# A nanobody against GutM, side chain by side chain

The target is GutM, a transcriptional regulator from Eubacteriales, and the sequence used here may be just one domain of it. The binding site is an exposed β-strand, the helices on either side of it, and the C-terminal tail. The binder is a 119-residue nanobody.

Target sequence: MNSALMFGICLAAALFLQTWGSLVQYRRVTRDYQEIRKRNAVVSVGKSTYRGMNRTAVLGFNSSGILNEAYILSGITVFAKLKPLSGHDGEHYSAVKDYYSKDKRMACVVQAVRYMEGSYD

Starting nanobody: QVKLQESGGGLVQPGESLTLSCAVSVRGFSHFTLGWYRQAPGKQREMVASISSEGSTKYLDSVKGRFTVSRDNTKNTVKLQMNSLKPEDTAIYYCNADRRLYDNEVFYWGQGTQVTVSS

The predicted pose of the binder on its target:
């Protein structure tokens, strides 16, 4: 098998794996998000960029604005998944916002709260 | 605080009608997509009807022609008119409000109202 043919086969395989991996990631993330929606009265999604990578925060609250659960999706690969963000269970959304207000890595969390704040006048 | 309060559920006989109403206490109500979902015992929650901020409606195939969703941006309410009710329509009905704005999204669920269609 010559080098040009080997290169073409490897490239085609890489493109296939990328496409298939993206579909798998989409299905996994969508499933996890739908489960979060079922168990929370309010779900807020915020997005930001940190060091050129997209970061997404998914926050679930009760009807009083108290945080039940939080997740971060970070990364540029097909293996990225929603990872729990712990330490804020039972906190009001305003306290969560204040905690991360100066944390550039977690700007997505602040964005999620800002959108929700507009609905909690 | 944001509140979605459903009302109008109850026990009815097949062929009867019910009107569900949901009062939605949010700023910018006119920008939300509103909807009704239902969940029967042992089943997954499913979308029944939705109405966009522009007034476009979508319906579950099994309820088309029987159910009508509407919104009143003056009273911040969304209603579901349910006609020709069948026993298979028995479920808890949930009001939903959903808004996307730039890079953000927020979803709200009501607590649900029981609709029971006796056989």
């Amino acid at each position: 098998m010559n080098s040009a043919l080997m290169f073409g086969i490897c490239l085609a395989a890489a493109l296939f794996l990328q496409t298939w991996g993206s579909l798998v990631q989409y299905r996994r993330v969508t499933r996890d998000y739908q489960e979060i929606r079922k168990r929370n009265a309010v779900v807020s999604v915020g997005k930001s960029t940190y060091r050129g990578m997209n970061r997404t925060a998914v926050l679930g609250f009760n009807s009083s604005g108290i945080l039940n659960e939080a997740y971060i999706l970070s990364g540029i690969t097909v293996f990225a998944k929603l990872k729990p963000l712990s330490g804020h269970d039972g906190e009001h959304y305003s306290a969560v916002k204040d905690y991360y207000s100066k944390d550039k890595r977690m700007a997505c969390v602040v964005q999620a709260v800002r959108y929700m704040e507009g609905s909690y006048d | 605080q944001v509140k979605l309060q459903e009302s109008g559920g109850g026990l009815v006989q097949p062929g009867e009608s019910l009107t569900l109403s949901c009062a939605v206490s949010v700023r910018g109500f006119s920008h939300f997509t509103l909807g009704w979902y239902r969940q029967a015992p042992g089943k997954q929650r499913e979308m029944v009807a939705s109405i966009s901020s522009e007034g476009s409606t979508k319906y579950l195939d099994s309820v088309k022609g029987r159910f009508t969703v509407s919104r009143d941006n003056t009273k911040n309410t969304v209603k579901l008119q349910m006609n020709s009710l069948k026993p298979e329509d028995t479920a808890i009905y949930y009001c939903n409000a959903d808004r996307r704005l730039y890079d953000n999204e927020v979803f709200y669920w009501g607590q649900g109202t029981q609709v029971t269609v006796s056989s």

Residues are numbered sequentially along each chain, without an antibody numbering scheme. Every structure here is computed, and each mutation's effect is inferred from the predicted interface rather than measured.

In the starting model, CDR3 lies along the target's strand. The nanobody's E105, F107 and W109 form backbone hydrogen bonds with the target's V45, V43 and A41, while its L101, N104 and V106 gather around the target's helical Y115. Each variant mutates the best design so far, the incumbent, and is compared with it.

## CDR3 and the target's strand

What happens with D98→E and E105→S, both in CDR3? The variant is a better predicted binder and becomes the incumbent. S105 keeps the backbone pairing with the target's V45 and adds a backbone hydrogen bond to its S44. E98 just reaches the target's R37, which the shorter aspartate did not steadily contact. A closer fit to the strand or an acid nearer the arginine could explain the gain.

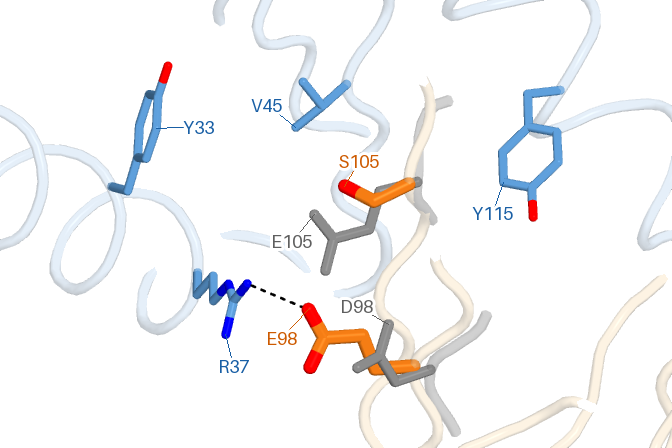
E105→S and D98→E with the target's Y33, R37, V45 and Y115, showing old side chains in gray, new ones in orange and target residues in blue. In every panel, a dashed line is a polar contact in that particular model; the text counts only contacts that most of the models share.

How about R99→F with D103→E? By the model, this variant is less likely to bind. R99 lay against the target's Y115, but the phenylalanine finds no steady partner. E103 still meets the target's K47 and keeps the complementary charge, so the visible loss is at 99.

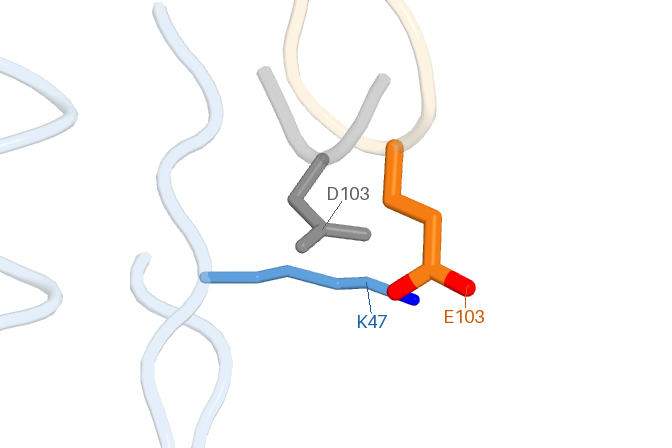
D103→E beside the target's K47.

## CDR1 and the flanks of the strand

What do F32→Y in CDR1 and S105→T do together? They give a poorer predicted binder. The tyrosine's hydroxyl turns a faint contact with the target's S119 into a hydrogen bond. T105 stays paired with the target's V45 but loses the bond to S44, perhaps because its branched side chain shifts the backbone.

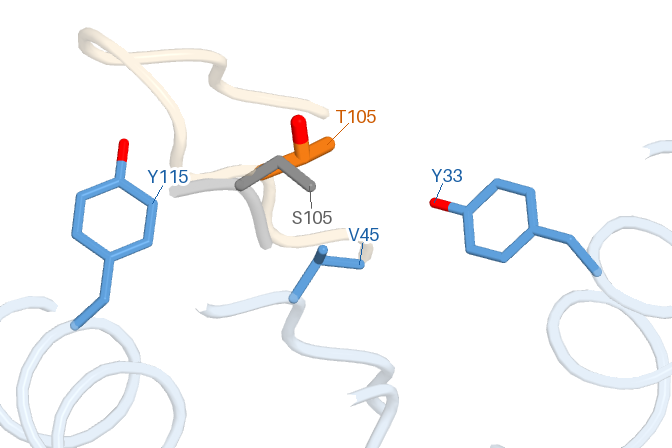
S105→T with the target's Y33, V45 and Y115.

And if E98→D is combined with Y108→L? Predicted binding weakens. Back at aspartate, position 98 loses its light contact with the target's R37. The incumbent's Y108 spans the target's V42 and S119, whereas leucine reaches only V42. Both side chains get shorter, and either loss could matter.

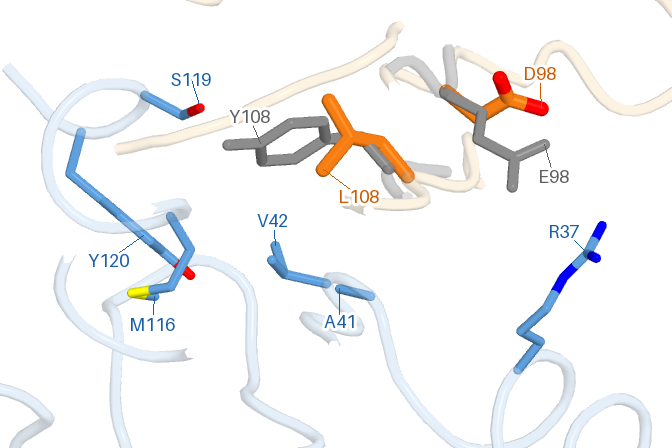
Y108→L and E98→D among the target's R37, V42, M116 and S119.

Where do R27→F in CDR1 and F107→Y lead? The model rates the variant less likely to bind. F27 retains the backbone bond to the target's S119 and the contact with D121, but loses Y120. It also gives up a positive charge beside that acidic tail. Y107 has the same partners as phenylalanine, the target's R37 and V43.

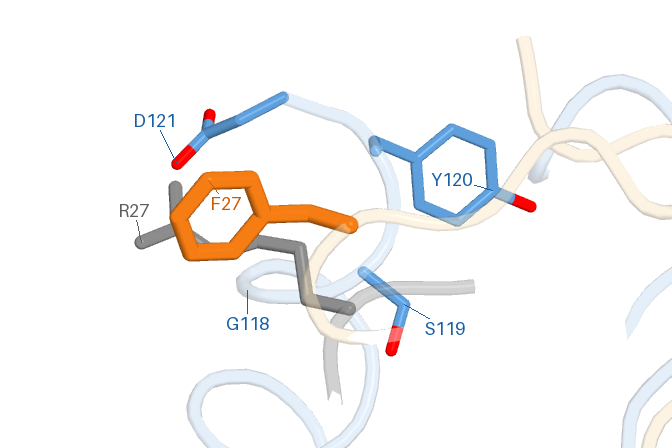
R27→F alongside the target's G118, S119, Y120 and D121.

## Along the CDR3 loop

What follows from R99→Y and D103→S? The variant is far less likely to bind, by the model, which can no longer place it with confidence. The mutations remove the arginine at the target's Y115 and the acid at its K47, but there are no reliable new contacts to show which matters.

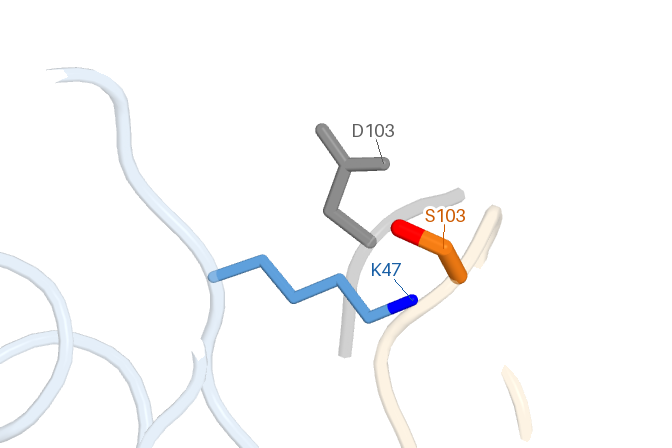
D103→S next to the target's K47.

How does the trio R99→I, R100→G and F107→W fare? It is a much poorer predicted binder, with no dependable docking. Both arginines were at the target's Y115, R100 only marginally, and F107 rested against its R37. Glycine may loosen the loop, or tryptophan may crowd the paired strand.

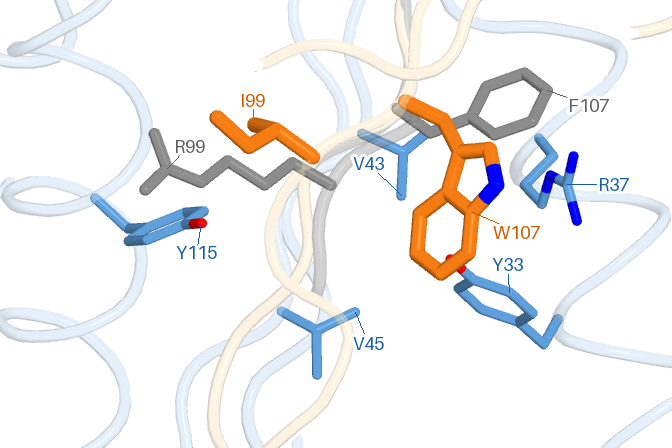
F107→W and R99→I with the target's Y33, R37, V43 and Y115.

What about F32→W, S105→N and F107→Y? Predicted binding falls sharply, and the binding mode becomes uncertain. F32 only grazed the target's S119, while S105 and F107 paired with its V45 and V43. Enlarging both strand residues might disturb that pairing, though the three mutations cannot be separated here.

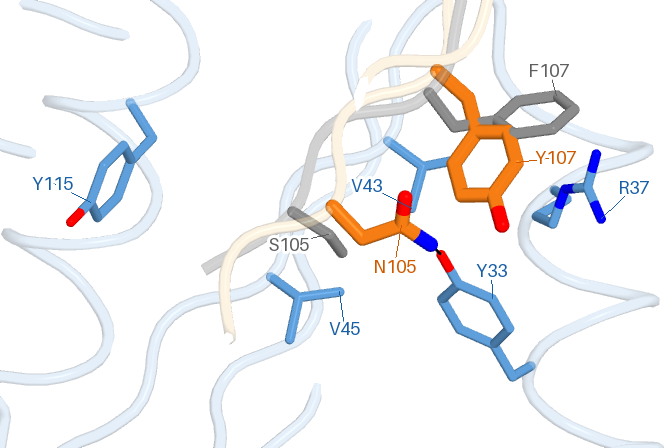
F107→Y and S105→N near the target's R37, V43 and V45.

What comes of S105→T with F107→R? A far poorer predicted binder results, and the model settles on no clear complex. Threonine already lacked the bond to the target's S44 in an earlier variant. Arginine at 107 also puts a positive charge where an aromatic ring lay against the target's R37, so repulsion is plausible.

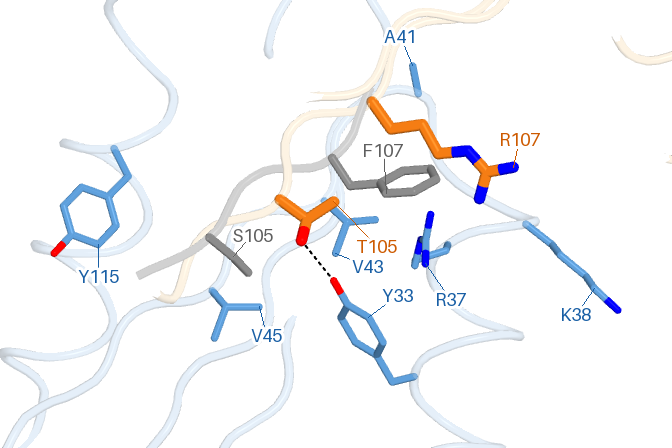
F107→R and S105→T with the target's R37, K38, V43 and V45.

How do D103→S and F107→Y behave as a pair? By the model, the variant is much less likely to bind. Yet S103 still touches the target's K47, Y107 keeps its R37 and V43 contacts, and the nanobody's Q1 gains a contact with the target's S64. The contacts don't explain the drop, though the lost charge or added hydroxyl might.

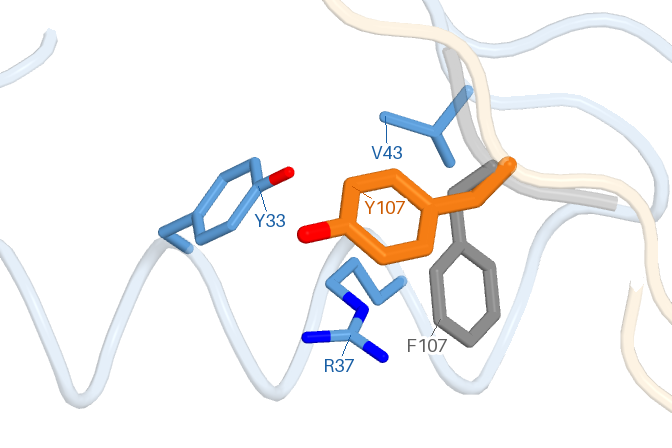
F107→Y beside the target's Y33, R37 and V43.

What if the mutations are D103→Q and S105→F? The result is a much poorer predicted binder whose position on the target is unresolved. Glutamine removes the negative charge near the target's K47. Phenylalanine puts a rigid ring where serine bonded to its S44 and V45, possibly too much bulk for such a close approach.

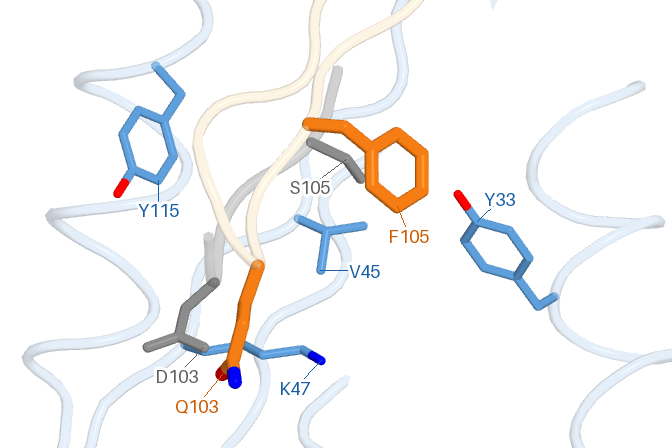
S105→F and D103→Q with the target's Y33, V45, K47 and Y115.

## Between the strand and the C-terminal helix

What is the effect of E98→D with V106→M? The model finds binding far less likely and offers no trustworthy arrangement. V106 nestled among the target's S44, Y115 and M116. Valine suits a β-strand, and the longer, more flexible methionine may fit that niche badly. The shorter acid at 98 could also contribute, by falling short of the target's R37.

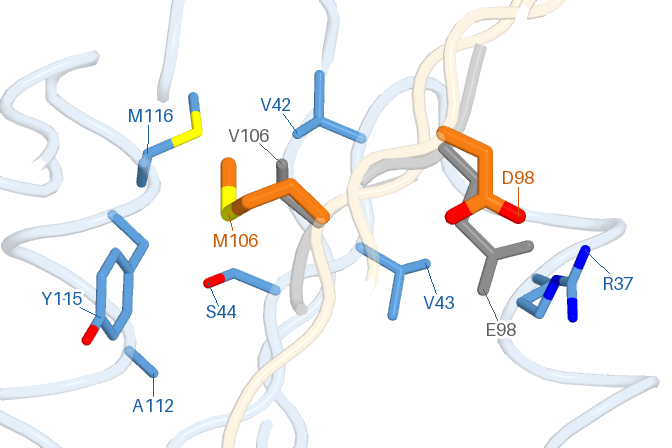
V106→M and E98→D amid the target's R37, S44, Y115 and M116.

How does R99→F do alongside D103→A? This variant is a poorer predicted binder. Here F99 does lie against the target's Y115, and A103 still touches K47. With both partners retained, the contacts give no clear cause, although alanine cannot offer the lysine an opposite charge.

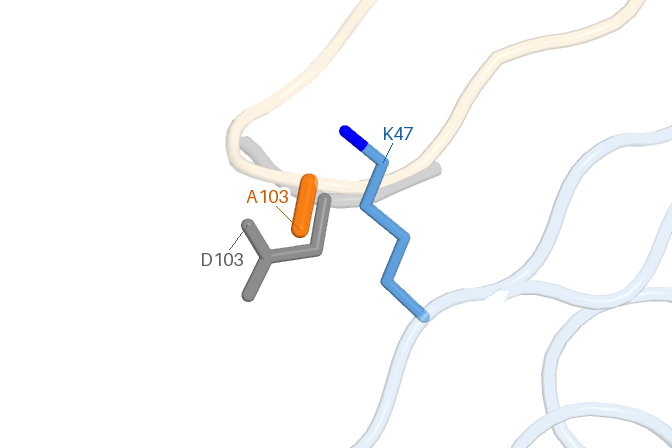
D103→A by the target's K47.

What about R27→L together with V106→A? Predicted binding drops steeply, leaving no credible placement. R27 ran along the target's tail from S119 to D121, and leucine has neither its reach nor its charge. Alanine probably underfills the space V106 occupied among the target's S44, Y115 and M116.

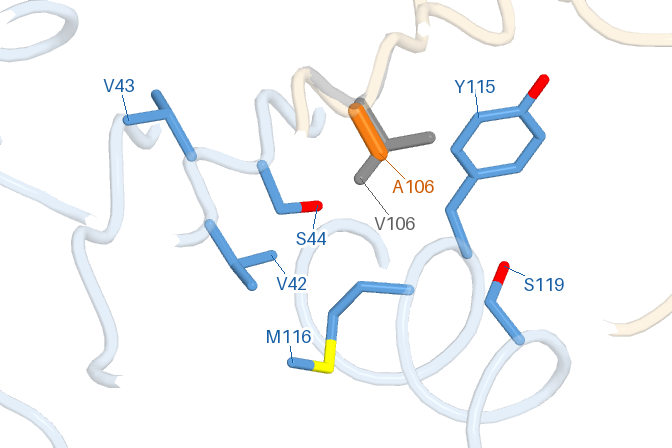
V106→A among the target's S44, Y115 and M116.

Where do R99→L and S105→A leave things? The variant is far less likely to bind, by the model, and its docking is uncertain. Leucine replaces the arginine against the target's Y115, while alanine strips the hydroxyl from the residue bonded to its S44 and V45. If 105 is responsible, small size alone is not enough there.

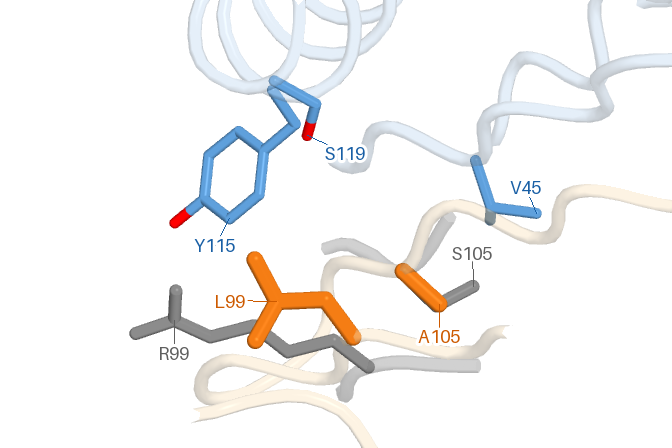
S105→A and R99→L with the target's V45, Y115 and S119.

## Around the target's Y115 and tail

What happens with S56→T in CDR2 plus R100→S and L101→N in CDR3? The variant is a far better predicted binder and takes over as the incumbent. Little changes at the mutated positions: 56 has no steady target contact, 100 still skims the target's Y115, and 101 still rests against it.

The differences appear further along the loop. The nanobody's N104 now hydrogen-bonds to the backbone of the target's V45 and Q111, and S105 sits snugly against V45, although D103 stops pressing against K47. Small polar residues at 100 and 101 may let the loop settle into a better shape, but no mutation can be credited alone.

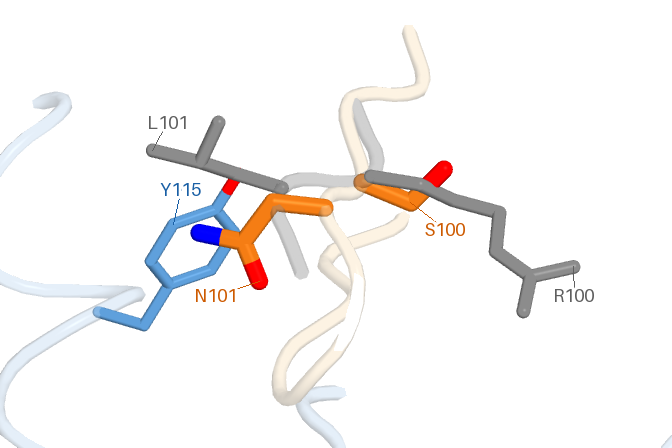
L101→N and R100→S at the target's Y115.

How do R99→H and N104→Y affect the new incumbent? They make it much less likely to bind, by the model. H99 loses steady contact with the target's Y115. Y104 still touches that ring but lacks the bonds to V45 and Q111, for which asparagine's compact amide seems well suited. Farther away, the nanobody's R27 lets go of the target's S119, and its framework Y37 loses a hydrogen bond to the target's R37.

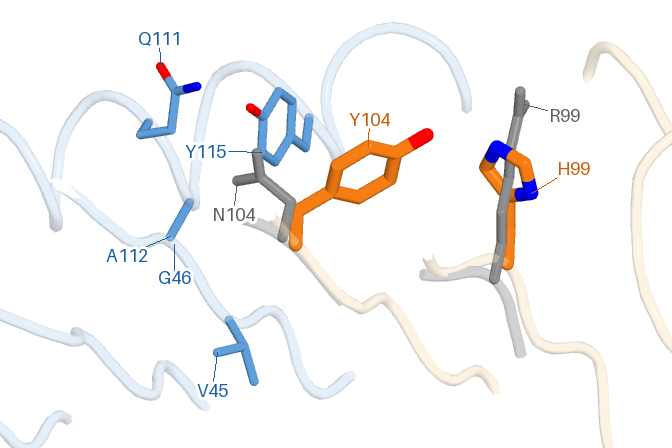
N104→Y and R99→H with the target's V45, Q111 and Y115.

What do F32→W and R99→L bring? The model rates this variant more likely to bind, so it becomes the incumbent. Tryptophan's larger ring makes firm contact with the target's S119, and leucine offers a nonpolar surface to its Y115. The gain comes despite lost hydrogen bonds from the nanobody's Q1 and Y108 to the backbone of the target's S63 and M116, respectively.

Both mutations appeared earlier in much poorer predicted binders, each time with a change at 105. Their companions or the earlier CDR3 sequence may have been the trouble.

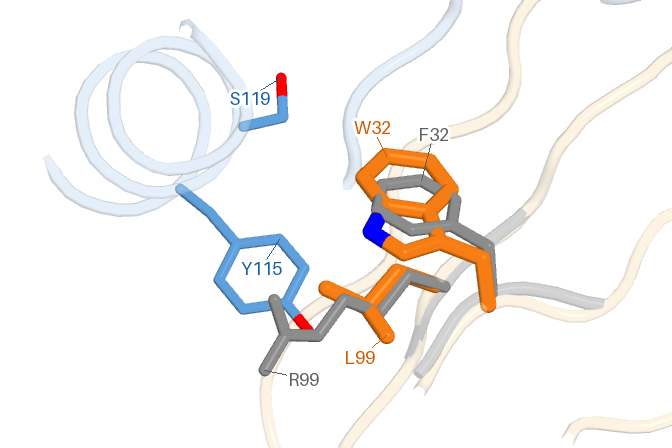
R99→L and F32→W with the target's Y115 and S119.

And D103→E with Y108→R? The pair yields a poorer predicted binder. E103 keeps the backbone bond that D103 now makes with the target's K47. R108 preserves tyrosine's contact with the target's V42 and hydrogen bond to S119, and also reaches Y120. Elsewhere, the nanobody's W109 gains contact with the target's A41, but its V2 and V106 lose contact with the target's S119 and S44, respectively. That loosening may outweigh the additions.

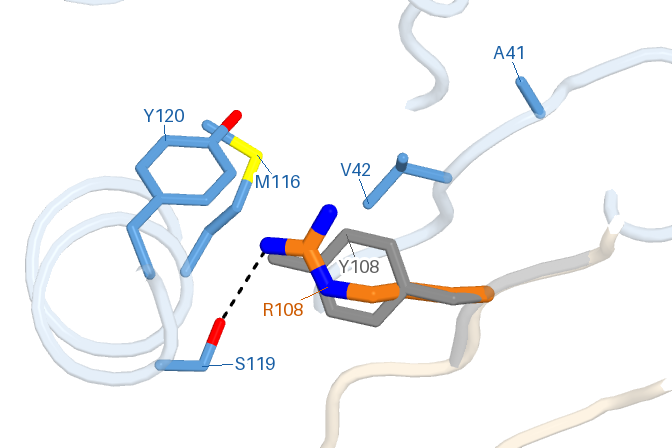
Y108→R among the target's V42, M116, S119 and Y120.

## What the GutM surface wants

The best design overall carries F32→W, S56→T, D98→E, R99→L, R100→S, L101→N and E105→S. It is a far better predicted binder than the starting nanobody, with a confidently modelled interface.

Final nanobody: QVKLQESGGGLVQPGESLTLSCAVSVRGFSHWTLGWYRQAPGKQREMVASISSEGTTKYLDSVKGRFTVSRDNTKNTVKLQMNSLKPEDTAIYYCNAELSNYDNSVFYWGQGTQVTVSS

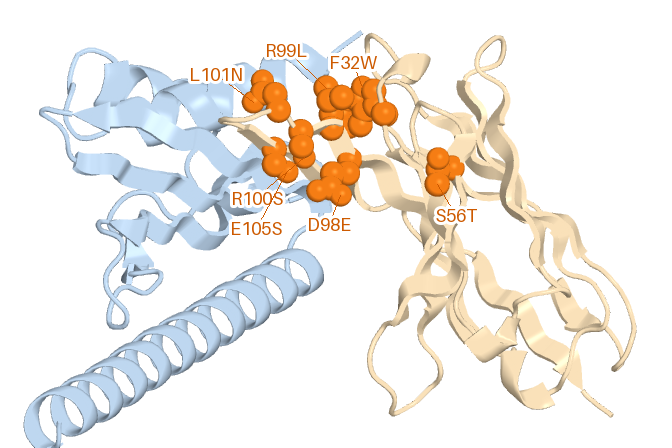
The final complex, with the target in pale blue, the nanobody in pale orange and side chains that differ from the start as orange spheres.

The predictions favor a CDR3 that extends the target's sheet, with the nanobody's 103, 105, 107 and 109 paired to the target's K47, V45, V43 and A41. Along that stretch they favor aspartate at 103, asparagine at 104 to bridge strand and helix, and serine at 105. Valine at 106 fills the niche by the target's Y115 and M116, phenylalanine at 107 meets its R37, and tyrosine at 108 spans its V42 and S119.

Around the target's Y115, the preferred combination is leucine at 99 with small polar residues at 100 and 101. The target's tail is covered by the nanobody's V2, R27 and W32. Near the target's R37 and K38, the favored design has glutamate at 98 and hydrogen bonds from framework Y37 and Q44.

The predictions argue against replacing S105 or F107, resizing V106, putting a ring at 104, or removing the charge at 27 or 103. Every mutation was tested in company, so these preferences are inferences about combinations, and whether any of the designs really binds remains unknown.